# A minibinder for a DUF2293 domain-containing protein

The target is a DUF2293 domain-containing protein from Mesorhizobium.

Target sequence: MTAPTGRRRAIAKALTALLPLAPYADMEKIRTDAGSVHMKTLPPTIAVWLATIAHIRHMHTDYEKLLAEGYDRDSARFFVIEQTNIMLTRWRATRLLDADDEEE

Starting binder: SEENRREVAALVAEVRAFVLAEAQRRFGDELEPVRGAVEEEMEPALEQLARQIAGKNLRKKLRIGRAAARAMIQRAERLVREHRAQ

Here is the predicted structure of the unmutated complex.
């Protein structure tokens, strides 16, 4: 079942606003995740933010390496906050990850 | 502000002492071969903590400090386990 045209458009708009200089391949993965069924009940802006952080952690930080070494999720997230923000800054994101953000 | 700097320094010192004391309590003699590595690995994490708590109210500083302490204790545990496996 495809997301409604309105939701898909809102996700695309929020993504472009959040990540004006992200590479196309990264944008496409984030867009797909934000539009997925498990995020269907979230407002588009929130879905895009959470999908962005998850994507960067998995693809552009040591997060997965730390998990494989046996760190739990909260500890791995602590160690990669600055790596995540380096990537957000490179993509000229309009929001950065704060250590006390709730979207864990 | 100078008050914020004092609070940051005090919490960082408290977290350092807590992590080392907790590692000693948990691992005893097994900590000694890796103590230097634990202390060396702690420095960049403590610097990160200082940056993350700067300018935050005390409640937020404490919450972040607890998360940082937990992460550093887990790093110490990993170092002990890795040494034990050698």
């Amino acid at each position: 079942m495809t997301a409604p045209t309105g939701r898909r458009r809102a996700i695309a708009k929020a993504l472009t606003a959040l990540l004006p200089l992200a590479p196309y391949a990264d944008m496409e993965k984030i867009r797909t995740d934000a539009g997925s069924v498990h995020m269907k009940t979230l407002p588009p802006t929130i879905a895009v933010w959470l999908a962005t952080i998850a994507h960067i952690r998995h693809m552009h930080t040591d997060y997965e390496k730390l998990l494989a070494e046996g760190y739990d999720r909260d500890s791995a997230r602590f160690f990669v906050i600055e790596q995540t923000n380096i990537m957000l800054t490179r993509w000229r994101a309009t929001r950065l990850l704060d250590a006390d953000d709730e979207e864990e | 502000s100078e008050e914020n700097r004092r609070e940051v320094a005090a919490l960082v010192a408290e977290v350092r002492a807590f992590v080392l004391a907790e590692a000693q309590r948990r691992f005893g003699d097994e900590l000694e071969p890796v103590r230097g590595a634990v202390e060396e690995e702690m420095e960049p994490a403590l610097e990160q903590l200082a940056r993350q708590i700067a300018g935050k109210n005390l409640r937020k500083k404490l919450r972040i400090g607890r998360a940082a302490a937990r992460a550093m204790i887990q790093r110490a545990e990993r170092l002990v386990r890795e040494h034990r496996a050698q």

Every structure and outcome here is a computational prediction, and none is a laboratory measurement.

## The patch around target Y71

The first step, R51H+R78Y in the binder, is predicted to weaken binding severely. In the starting design, R51 on helix 2 forms a salt bridge with target E82, while R78 on helix 3 lies against target E69 and Y71 and hydrogen bonds to the E69 backbone. The variant cannot be placed reliably on the target, so its contacts are unknown. Removing positive charge opposite an acidic surface is a plausible cause, but neither substitution can be blamed alone. The starting design remains the incumbent, the best design so far.

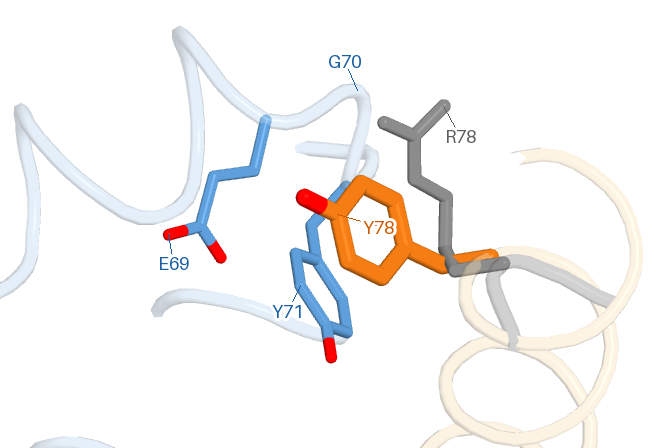
R78Y near target E69, G70 and Y71, with the old side chain in gray, the new one in orange and target residues in blue. Each close-up shows one of several predicted models, with close polar atoms joined by dashes; a bond that most other predictions lack is treated as absent in the text.

With R78L, predicted affinity is essentially unchanged. Leucine gives up the contacts with target E69 but still rests on Y71 and also touches G70. In this background, nonpolar packing seems able to replace what arginine provides. The incumbent keeps R78.

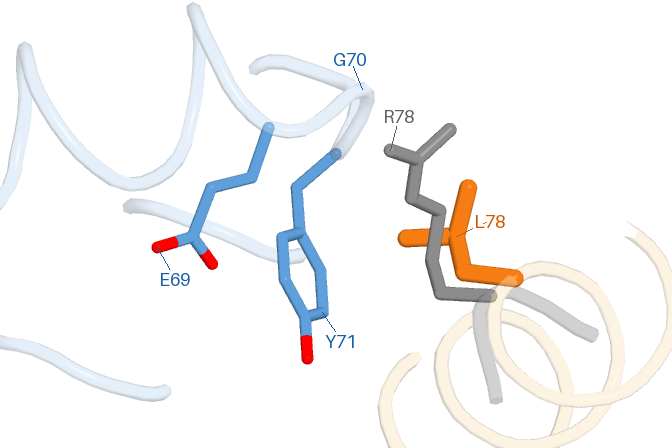
R78L beside target E69, G70 and Y71.

R75M is predicted to strengthen binding greatly. The arginine packed against target Y71 and hydrogen bonded to it, whereas methionine contacts both Y71 and F79. A flexible, uncharged side chain probably suits these aromatic rings better than a charged group that is costly to shield from water. Hydrogen bonds also appear nearby, from binder Q74 to target D72, binder R78 to target Y71, and binder R81 to the backbone of target E69. This variant becomes the incumbent.

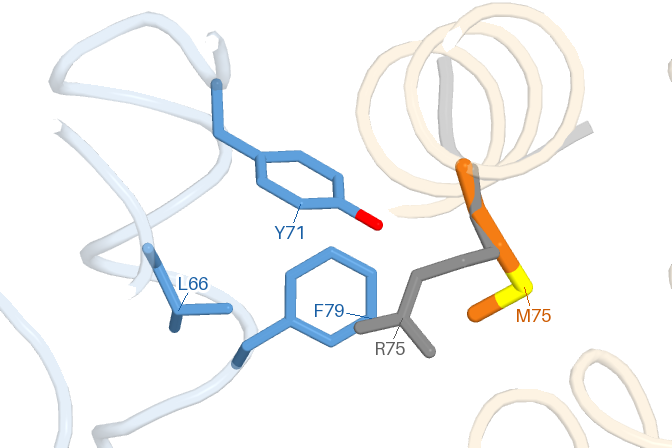
R75M with target L66, Y71 and F79.

Computed binding goes down with R78H. In the new incumbent, R78 makes a salt bridge with target E69 and a hydrogen bond to Y71. Histidine touches both residues but keeps neither polar interaction, and binder R81 loses its bond to the E69 backbone. Arginine's reach and charge may matter more now than when leucine was tried, and R78 stays.

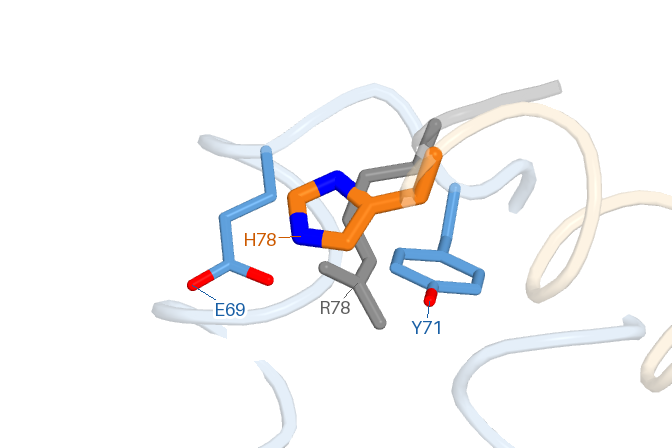
R78H next to target E69 and Y71.

## Around target F78

Q48I is predicted to be tolerated, with no clear gain or loss. On binder helix 2, glutamine hydrogen bonds to the backbone of target F78 and lies against F78 and E82. Isoleucine keeps only the F78 packing. Meanwhile, binder Q52 gains contact with target I81, and binder Q74 stops packing against target D72. These changes appear to balance, and Q48 is retained.

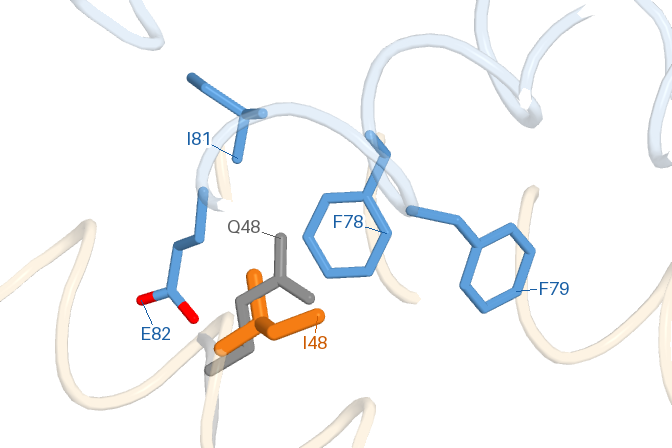
Q48I with target F78, F79, I81 and E82.

Predicted affinity rises with E47G+A67L. Binder position 47 has no lasting contact with the target before or after. At position 67, alanine had none either, but leucine reaches target D74 and F78. Binder Q52 also gains a hydrogen bond to the backbone of target A99, while binder A71 loses contact with F78. The added nonpolar surface against F78 is an attractive explanation, although this step does not separate the two substitutions. Both are carried forward.

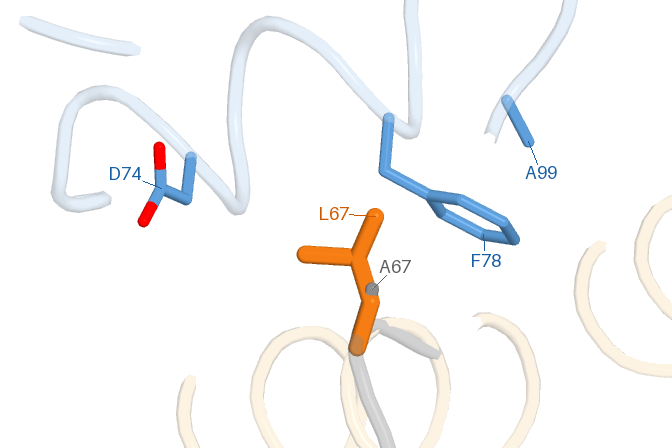
A67L with target D74, F78 and A99.

A71W is predicted to impair binding. The small binder alanine sits against target S75 and F79, and tryptophan extends those contacts to Y71. Binder Q48 gains a hydrogen bond to the backbone of target F79 and binder I64 reaches F78, but binder M75 loses its contact with F79. The bulky ring may disturb a close fit even as it adds contacts. The incumbent stands.

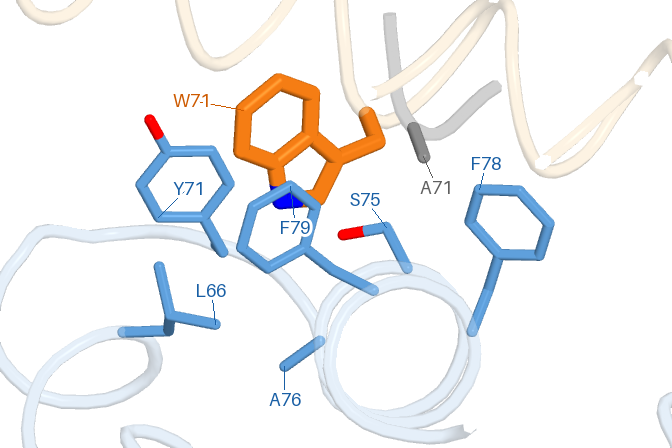
A71W among target Y71, S75, F78 and F79.

## Target aspartates D72 and D74

For A45M+R70H, predicted affinity falls. Binder A45 only grazes target F78 and F79, while methionine packs against F79. Binder R70 forms salt bridges with target D72 and D74, which histidine exchanges for packing and a hydrogen bond with D72 alone. In addition, binder A71 and M75 both lose F79, and binder R78 no longer packs against target E69. The cost could come from lost charge pairing, competition for F79, or both. Neither substitution is kept.

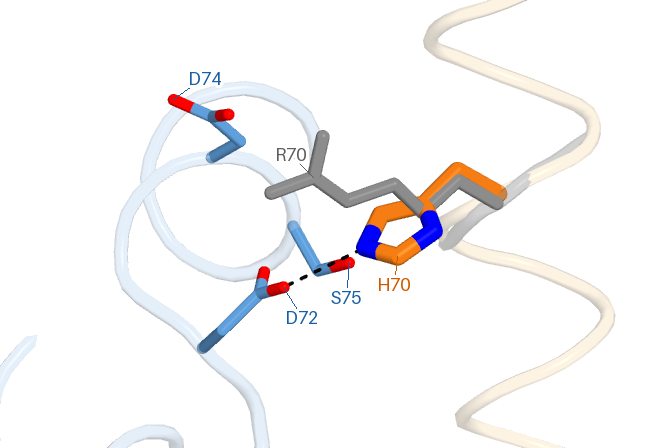
R70H facing target D72, D74 and S75.

Q74R is predicted to weaken binding. The binder glutamine rests on target Y71 and hydrogen bonds to S75 and to both the backbone and side chain of D72. Arginine keeps the Y71 contact but replaces this network with a salt bridge to D72. Well-placed hydrogen bonds from a neutral amide appear to be worth more here than a complementary charge, and Q74 remains.

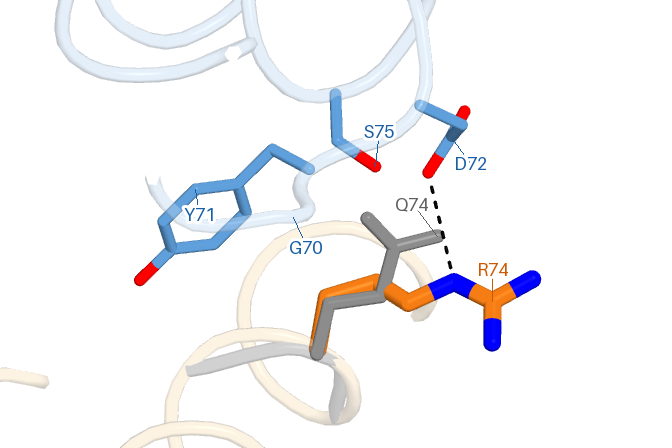
Q74R with target G70, Y71, D72 and S75.

## The helical face from target S75 to F79

With A71I, computed binding goes down sharply. Isoleucine retains alanine's contacts with target S75 and F79 and adds F78, but binder A68 loses its own contact with that ring. Isoleucine branches right beside the backbone, which may be hard to accommodate where the helices approach closely, and it favors a helix less than alanine does. The substitution is dropped.

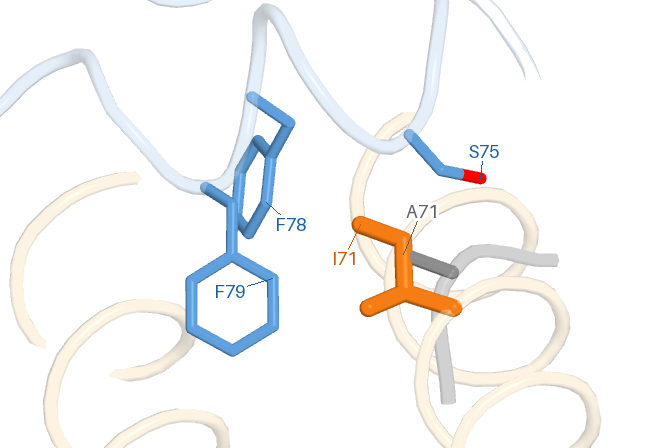
A71I against target S75, F78 and F79.

A68F is predicted to be highly damaging. Both alanine and phenylalanine at this binder position contact target F78, so the larger residue finds no new partner. Nearby, binder M72 takes up contact with target F79 as binder M75 loses it. This suggests that the extra bulk shifts helix 3 against the target. The incumbent keeps A68.

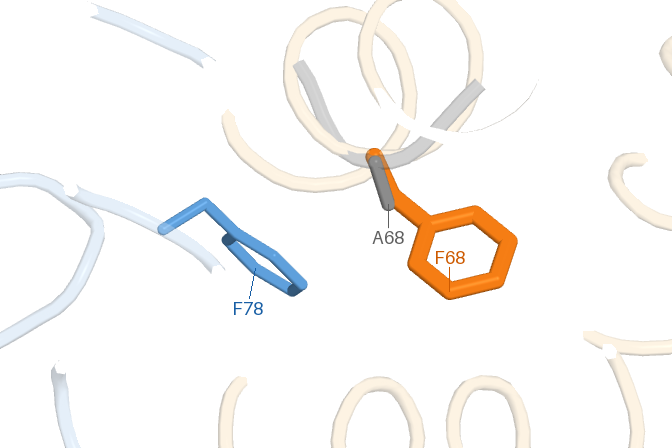
A68F beside target F78.

A71L lowers predicted affinity. Beyond alanine's contacts with target S75 and F79, leucine reaches Y71 and F78, and its backbone hydrogen bonds to S75. These gains do not explain the outcome. Since tryptophan, isoleucine and leucine all fare worse than alanine, limited room is the likeliest reading, with isoleucine's larger penalty pointing to shape as well as size. A71 stays.

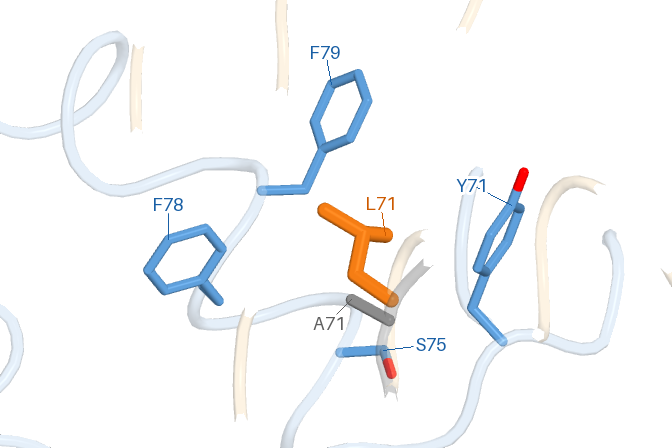
A71L with target Y71, S75, F78 and F79.

## The scaffold and the polar contacts

F18E is predicted to improve binding. Position 18 lies on binder helix 1, and neither side chain makes a persistent contact with the target, so the contacts offer no explanation. An indirect effect on the binder's own fold is possible but unproven. The variant becomes the incumbent.

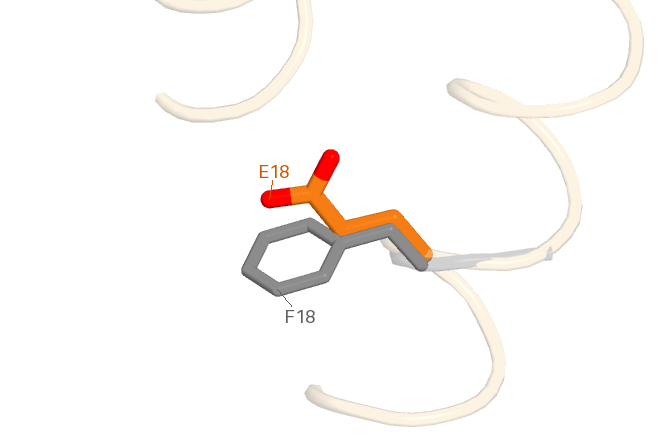
F18E on the binder, with no target residue near enough to be drawn.

Q74N leaves computed binding about level. Asparagine preserves the packing against target Y71 and the hydrogen bonds to S75 and the D72 backbone, and it also packs against S75. The bond to the D72 side chain disappears, as does the contact between binder L67 and target D74. Set beside Q74R, this suggests that the amide matters more than its exact reach. The incumbent retains glutamine.

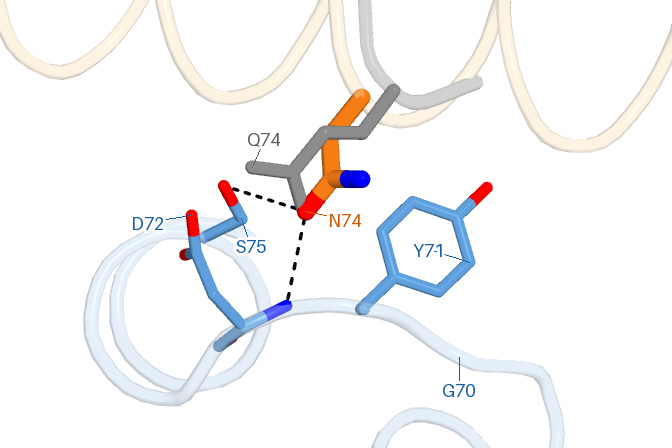
Q74N near target G70, Y71, D72 and S75.

L49I+R78I is predicted to be damaging. Binder position 49 only brushes target F78 with either side chain. At binder position 78, isoleucine touches target G70 and Y71 but cannot supply arginine's salt bridge to E69 or hydrogen bond to Y71. Farther off, binder K60 loses its salt bridge with target D100, and binder L67 loses target D74 and F78. The outcome agrees with R78H, although L49I may share responsibility. Neither is adopted.

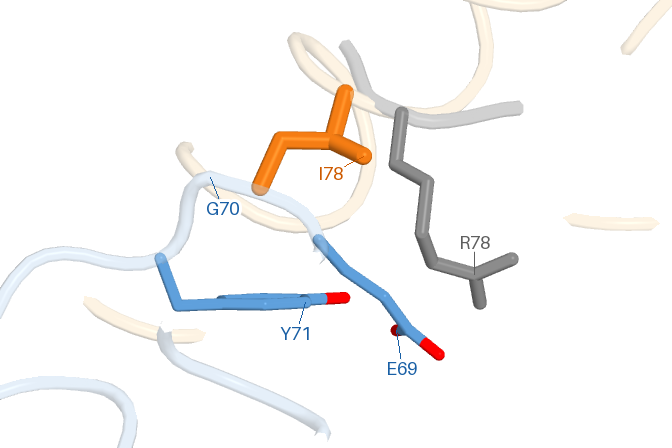
R78I beside target E69, G70 and Y71.

Predicted affinity holds steady with R63K. In the incumbent, binder R63 makes only glancing contact with target A99, D100 and E102, while lysine settles against D100. Either positive side chain seems adequate beside this acidic loop, and R63 is kept.

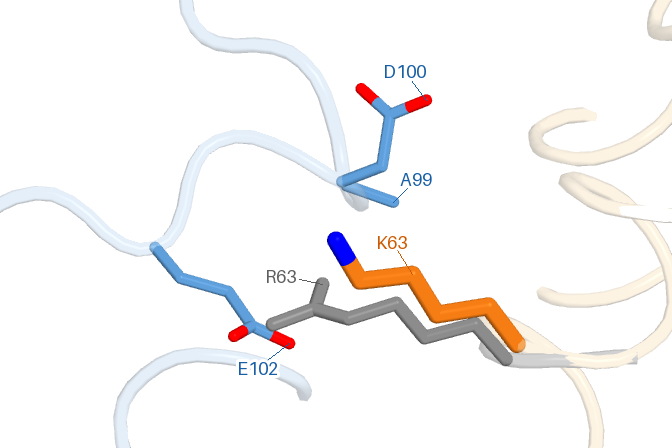
R63K with target A99, D100 and E102.

## The interface as a whole

The best design of the series carries F18E+E47G+A67L+R75M, and its predicted binding is far stronger than that of the starting design.

Final binder: SEENRREVAALVAEVRAEVLAEAQRRFGDELEPVRGAVEEEMEPALGQLARQIAGKNLRKKLRIGRLAARAMIQMAERLVREHRAQ

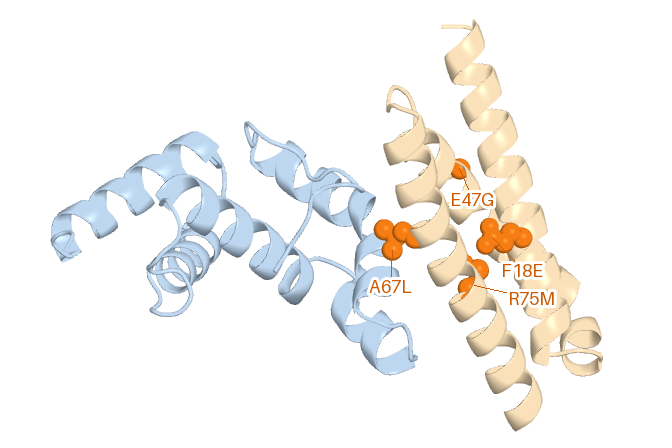
The whole final complex, with the target in pale blue, the binder in pale orange and the side chains that differ from the start as orange spheres.

The predictions favor a binder whose helix 3 presents a closely fitted nonpolar surface to target Y71, F78 and F79. Methionine at binder position 75, touching Y71 and F79, has the clearest support. Leucine at 67 reaches F78, though its predicted benefit is seen only together with G47. Positions 68 and 71 favor alanine over every larger residue tried. Away from the interface, glutamate is preferred to phenylalanine at 18.

Around this center, the predictions favor an amide at binder position 74 for target D72 and S75 and, once M75 is present, arginine at 78 for target E69 and Y71. Binder R51, K56, K60 and R70 pair with target E82, D98, D100 and D74, respectively, although none was varied alone. There is some freedom at 48, which accepts isoleucine, and at 63, which accepts lysine. The changes to avoid are added bulk at 68 or 71, arginine at 74, and substitutions that take M75 off target F79 or remove the salt bridge between R78 and target E69.